Interviewer: What is the starting design, and how does it sit? It is a nanobody against a PIN domain-containing protein from Chloroflexota, with each chain numbered sequentially.

Target: MNDRPPIFVDTGPWIGLMDPRDQWRNDAEREMATLNQQGRILVTTNWVLAEAYTGLVDRISRAAIARLRAMVYESSLIKVVRIDEFIEIAAWRKFLRYDDKDVSMTDCTSFAVMEQFGLNMAFTFDEHFRQVGFLALPQIDQE

Starting nanobody: DVQLVESGGGLVQPGGSLRLSCAASESIVSTNAMAWYRQGPGEQRELVAVILVNGNTRYADSVKGRFTISRDNAKNMVYLLMSNLRPEDTAVYYCNRIFWGPWGQGTQVTVSS

Predicted structure:
């Protein structure tokens, strides 16, 4: 039996993969290599990508950001969900409900996509994904 | 393991209609976004239609207005109603949870005069 659930990819991993000085660089590369070896389908959103591009603007060249976009959209294993009005409205309600957390609107669109698409697991360095009930990669090891 | 069995394909004339069915071996239809894909000769598999957990639907531009995805949660079934079929709709059609594997055998749809 080959069970290959898709993995949602958050902003932090995209930034870590592209910026050699990012604090999560090594973890992002290691986890992505593992996911690629497993042949996993990766799912992200146009809003997550926009957030990643914006976060990279002062860290790497525009040409490097363009290469990230090309790699994402040219890969047959990476799927980009476009946020439509219905998902945006669902995310807005979550954003208002999470007033006791420092959760971004982009995170709320990611949560709404994960719920509507039935995705349970995210590649993320953001603790909010676990706090709202999703599984997160990389797994936290205890030593 | 979840098994997904597609059926309902066949030979049809242009302008005709077919209804495809997808039976899941476990109760997964109500808790997952379900999708139909198709693969024509020598082509990559492409997404055709999605029904989300909340029941909202999305379609490839090439089939909008002609195809309808639906489901029966109690029977664990997904359907694709195809109308006004064209020769370019000729393909093997597959059903699965969106972005999941493994793939079933599919069902062949052939649109020819």
């Amino acid at each position: 039996m080959n069970d290959r659930p898709p993995i949602f990819v958050d902003t932090g991993p995209w930034i870590g993969l592209m910026d050699p000085r990012d604090q999560w660089r090594n973890d992002a590369e290691r986890e992505m290599a593992t996911l690629n070896q497993q042949g996993r389908i990766l799912v992200t959103t146009n809003w997550v990508l926009a957030e990643a591009y914006t976060g990279l603007v002062d860290r790497i060249s525009r040409a490097a950001i363009a290469r990230l976009r090309a790699m994402v959209y040219e890969s047959s294993l990476i799927k980009v969900v476009r946020i439509d009005e219905f998902i945006e409205i669902a995310a807005w309600r979550k954003f208002l409900r999470y007033d006791d957390k420092d959760v971004s609107m982009t995170d709320c669109t990611s949560f709404a996509v994960m719920e509507q698409f039935g995705l349970n697991m995210a590649f993320t360095f953001d603790e909010h994904f676990r706090q709202v009930g999703f599984l997160a990669l990389p797994q936290i090891d205890q030593e | 393991d979840v098994q997904l069995v597609e059926s309902g394909g066949g030979l049809v004339q242009p302008g005709g209609s077919l209804r495809l069915s997808c039976a899941a071996s476990e109760s997964i239809v109500s808790t997952n976004a379900m999708a139909w894909y198709r693969q024509g000769p020598g082509e990559q598999r492409e997404l055709v239609a999605v029904i989300l957990v909340n029941g909202n639907t999305r379609y490839a531009d090439s089939v909008k207005g002609r195809f309808t995805i639906s489901r029966d949660n109690a029977k664990n079934m997904v359907y694709l109603l195809m109308s006004n079929l064209r020769p370019e709709d000729t393909a093997v059609y597959y059903c699965n949870r969106i972005f999941w594997g493994p793939w079933g055998q599919g069902t062949q749809v052939t649109v020819s005069s």

Designer: All structures and outcomes here are model predictions, so experiments might disagree. The binder's A33, L52, I98 and F99 gather around target F117, and F99 also lies against target P6, V43 and K79. Binder W100 covers target D3, P5 and P6. In CDR2, V53 and N54 hydrogen-bond to target Q116, while R58 forms a salt bridge with target D84.

Interviewer: What does G101A do in CDR3?

Designer: Predicted binding is essentially unchanged, so the starting design remains the parent. Glycine grazes target N2 and R4, whereas alanine grazes D3. Binder A33 gains a backbone hydrogen bond with target F117, but binder N54 loses a hydrogen bond and packing with target Q116, which may offset it.

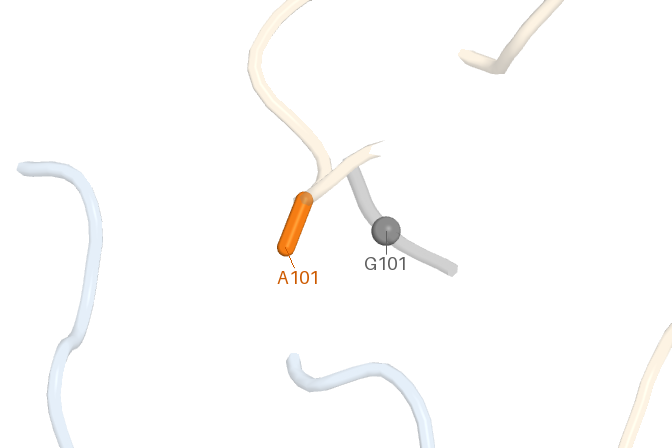
G101A has no target residue near enough to draw; close-ups show old side chains in gray, new ones in orange and target residues in blue. In every panel, a dashed line is a polar contact in that particular model; the discussion ignores those that don't recur across predictions.

Interviewer: And N54D with W100Y?

Designer: This variant is level with the parent by the score and is set aside. Aspartate keeps the backbone hydrogen bond and packing with target Q116 but drops the other hydrogen bond. Tyrosine retains tryptophan's contacts and adds target R4, suggesting that a smaller ring can serve here.

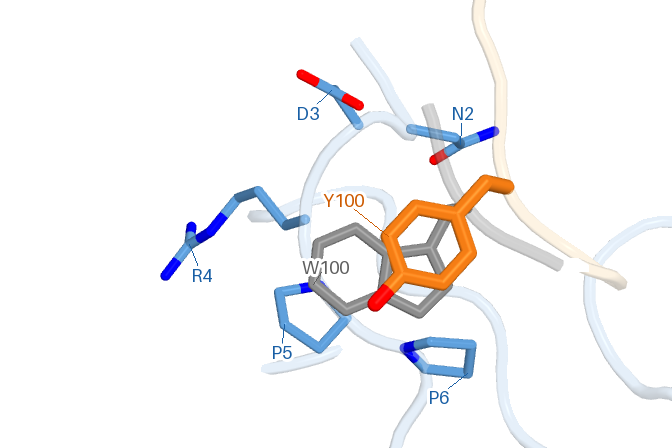
W100Y with target N2, D3, R4, P5 and P6.

Interviewer: What about F99M alone?

Designer: It is a large predicted loss, and the binder no longer has a reliable placement. Phenylalanine sits among target P6, V43, K79 and F117. Methionine is also hydrophobic, so the site probably needs the shape of a flat, rigid ring as well.

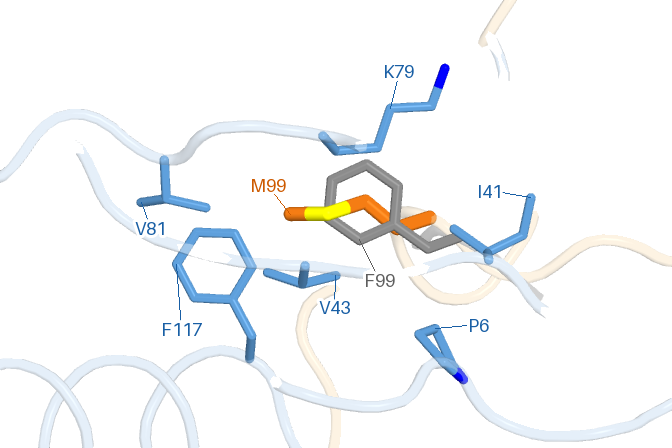
F99M with target P6, I41, V43, K79, V81 and F117.

Interviewer: How do V53I and N56P fare in CDR2?

Designer: They make no real difference to predicted binding and are not kept. Isoleucine preserves valine's backbone hydrogen bond and packing with target Q116. Proline rests against target F86, which asparagine only brushes, and binder L52 now reaches target Q116. The extra contact brings no evident benefit.

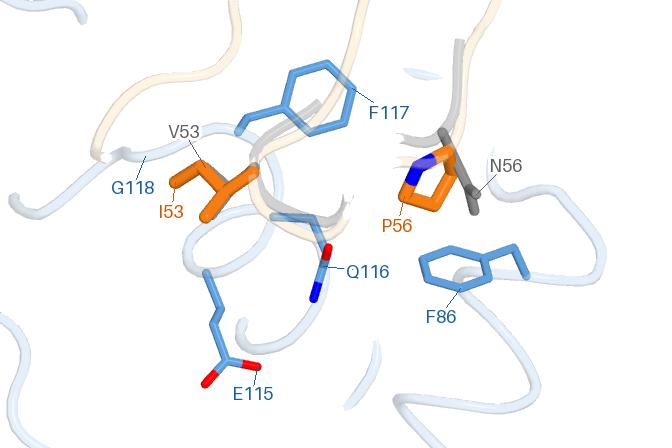
V53I and N56P with target F86, E115, Q116, F117 and G118.

Interviewer: Suppose V53Y is paired with I98L?

Designer: The variant is expected to be a much weaker binder, with an uncertain pose. Tyrosine might crowd the backbone pairing with target Q116, or leucine's different branching might fit target F117 less well than isoleucine does. The pair cannot tell us which.

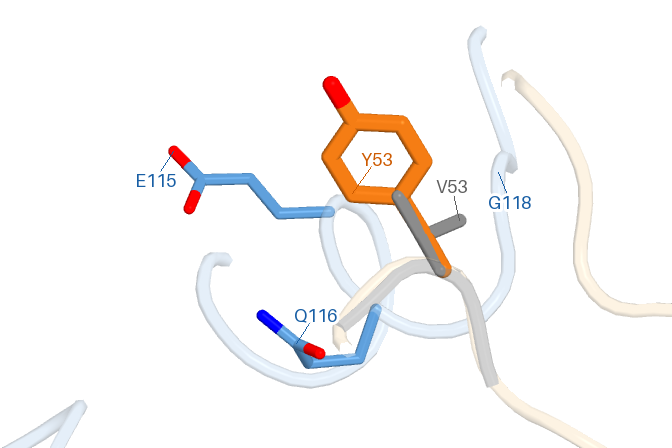
V53Y, with the variant laid onto the earlier design's pose, beside target E115, Q116 and G118.

Interviewer: What happens with A33V and W100T?

Designer: Together they are predicted to impair binding severely, leaving no trustworthy arrangement. Valine adds bulk in CDR1 where alanine already meets target F117. Threonine removes the broad ring covering target D3, P5 and P6. Either could be responsible.

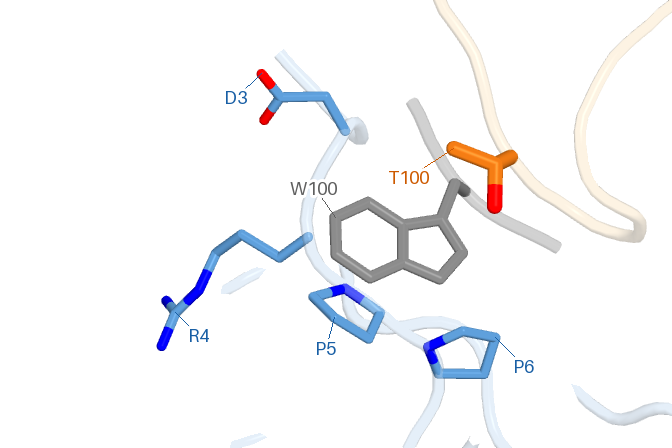
W100T with target D3, R4, P5 and P6.

Interviewer: And A33R with F99I?

Designer: This is a far poorer predicted binder, without a dependable pose. Both original residues touch target F117. Arginine brings a long, charged side chain to that nonpolar contact, while isoleucine may fail to replace the ring, as methionine apparently does.

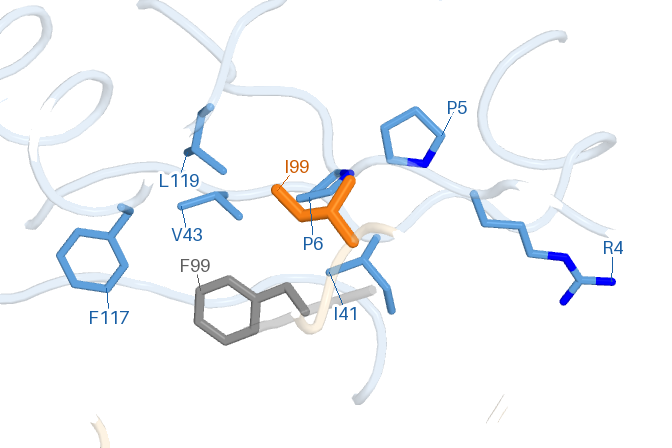
F99I, with the variant laid onto the earlier design's pose, beside target R4, P5, P6, I41, V43, F117 and L119.

Interviewer: How about F99D with W100Y?

Designer: It is far inferior by the score, and its position on the target is unresolved. Tyrosine at 100 is tolerated alongside N54D, so suspicion falls on the aspartate. Although target K79 is nearby, a small charged group probably cannot replace phenylalanine's packing against target P6, V43 and F117.

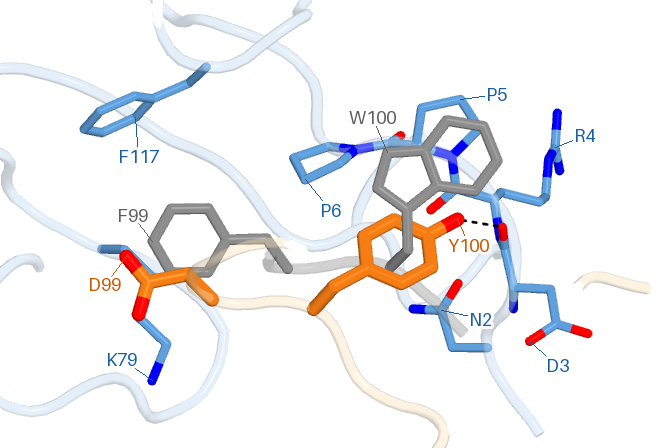
F99D and W100Y with target N2, D3, R4, P5, P6, K79 and F117.

Interviewer: What comes of L52S and I98T?

Designer: A steep predicted loss, with no convincing pose. Leucine and isoleucine both press against target F117. Smaller, hydroxyl-bearing replacements plausibly strip away that ring's hydrophobic cover, though their separate effects are unknown.

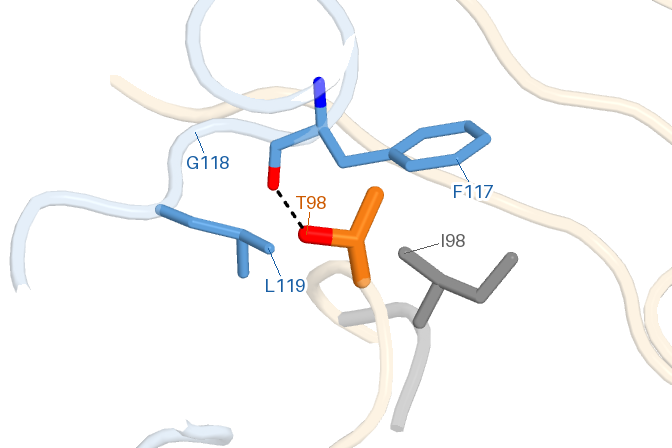
I98T with target F117, G118 and L119.

Interviewer: And N32L with R58Y?

Designer: The expected result is a much weaker binder that cannot be placed with confidence. Binder N32 only skims target G118, whereas R58 pairs with target D84. Tyrosine cannot supply that positive charge, which is a plausible cause, but the leucine may contribute too.

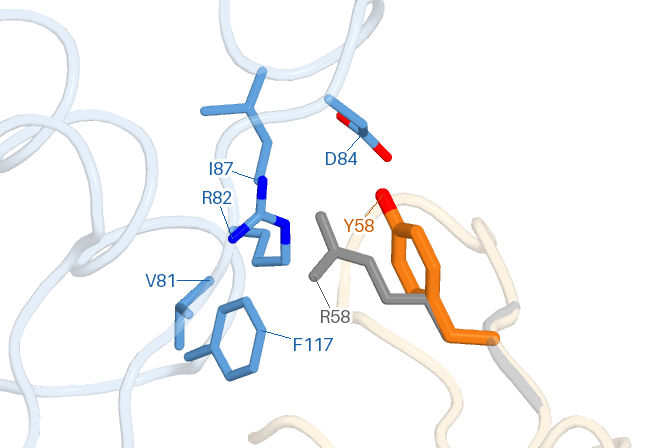
R58Y, with the variant laid onto the earlier design's pose, beside target V81, R82, D84, I87 and F117.

Interviewer: Where do N54S and F99N leave things?

Designer: They are predicted to impair binding greatly, and the pose is again doubtful. Serine shortens a side chain that meets target Q116, while asparagine puts a polar amide in the largely nonpolar site beside target F117. Given the result for F99M alone, losing the ring could be enough.

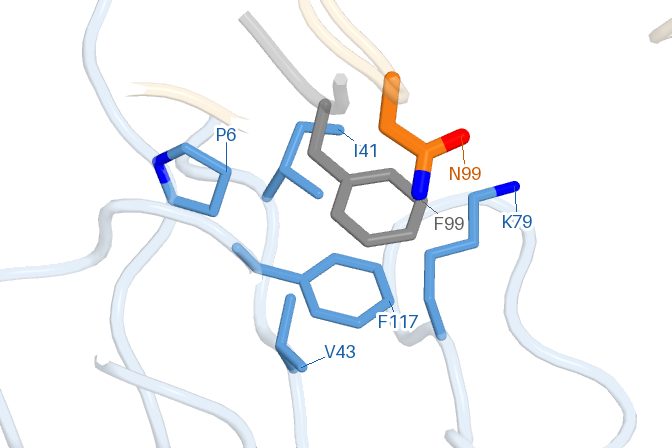
F99N with target P6, I41, V43, K79 and F117.

Interviewer: What about I98M with W100H?

Designer: That is a predicted gain, and this variant becomes the parent. Methionine keeps isoleucine's contact with target F117, and its flexible chain may settle there more comfortably. Histidine retains only target P6 from tryptophan's contacts. The contacts do not explain the gain, and neither mutation can take sole credit.

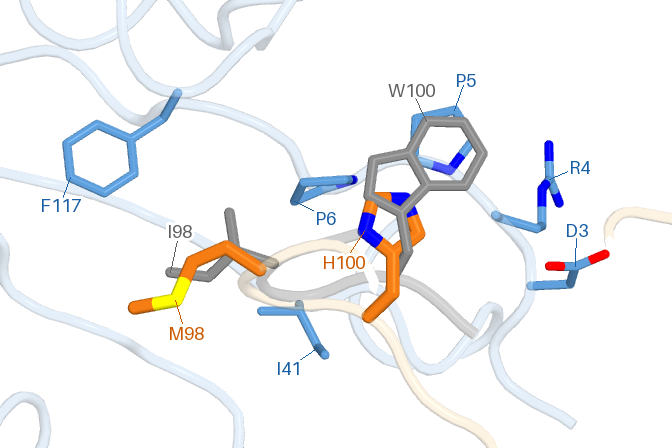
W100H and I98M with target D3, R4, P5, P6, I41 and F117.

Interviewer: On that parent, what do R58W and F99L do?

Designer: They give a far poorer predicted binder with no reliable pose, so the parent stays. Tryptophan cannot make arginine's salt bridge to target D84. Leucine removes the ring lying against target P6, V43, K79, F117 and, in this parent, V81. Both changes could hurt.

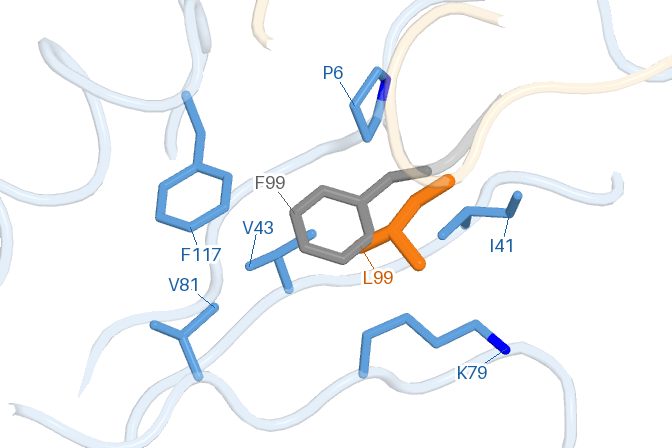
F99L, with the variant laid onto the earlier design's pose, beside target P6, I41, V43, K79, V81 and F117.

Interviewer: And V53I by itself?

Designer: It is predicted to improve binding and is carried forward. The backbone hydrogen bond and packing with target Q116 persist, so no new contact explains it, though the extra carbon may fill space better. Its neutral showing with N56P on the earlier parent suggests that context matters.

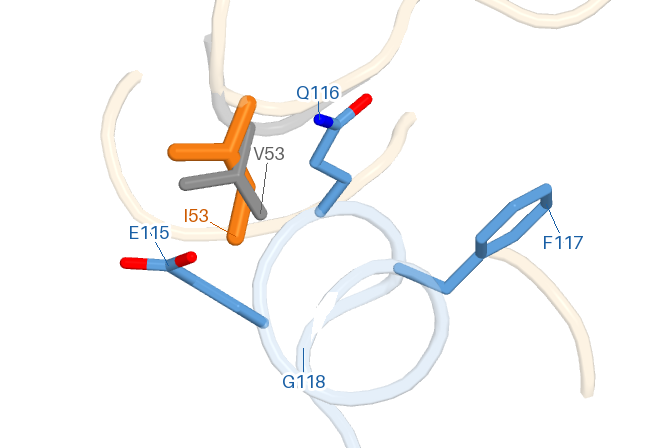
V53I with target E115, Q116, F117 and G118.

Interviewer: How do H100Y and P102N compare with this parent?

Designer: The variant is superior by the score, and both mutations are kept. Tyrosine spans target D3, R4, P5 and P6, where histidine meets only P6. Asparagine keeps proline's contact with target D3 but loses target M1. Binder G101 gains a backbone hydrogen bond to target N2, perhaps because removing proline frees the loop. Together these may outweigh a new like-charge approach between binder D1 and target D3.

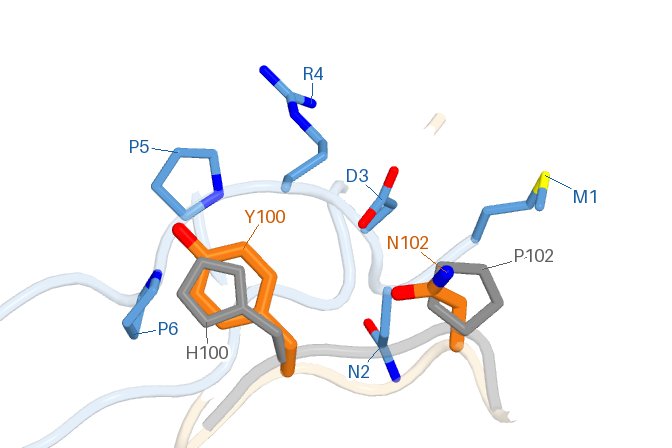
H100Y and P102N with target M1, N2, D3, R4, P5 and P6.

Interviewer: Which design is best overall?

Designer: That last variant, carrying V53I, I98M, W100Y and P102N relative to the start. It is expected to be a much stronger binder than the starting design, and its modelled interface is confident.

Final nanobody: DVQLVESGGGLVQPGGSLRLSCAASESIVSTNAMAWYRQGPGEQRELVAVILINGNTRYADSVKGRFTISRDNAKNMVYLLMSNLRPEDTAVYYCNRMFYGNWGQGTQVTVSS

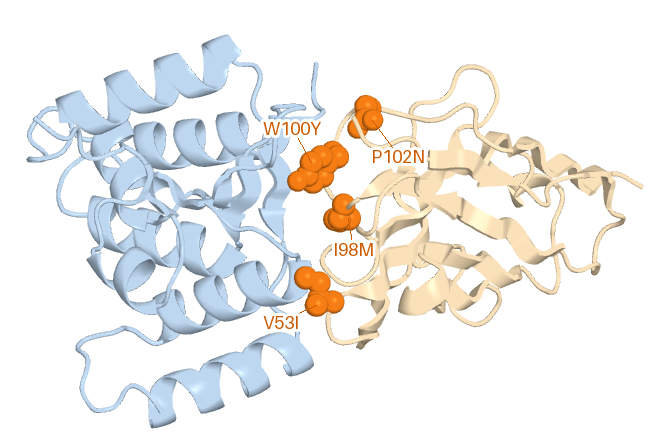
The whole final complex, with the target pale blue, the binder pale orange and side chains that differ from the start as orange spheres.

Interviewer: So what does this target want from a binder?

Designer: The predictions favor a hydrophobic cluster around target F117, made of a small A33, nonpolar L52 and M98, and above all F99. Every variant replacing that phenylalanine is a large predicted loss. They also favor a ring at binder position 100, with tyrosine covering the target's N-terminal loop, and I53 and N54 hold target Q116 through hydrogen bonds and packing.

Positive charge suits the acidic spots: in the final design, binder R58 pairs with target D84 and binder R97 with target D3. On the less certain evidence of paired mutations, the predictions argue against enlarging binder position 33, putting tyrosine at 53, placing small polar residues at 52, 98 or 100, or trading R58 for an aromatic residue.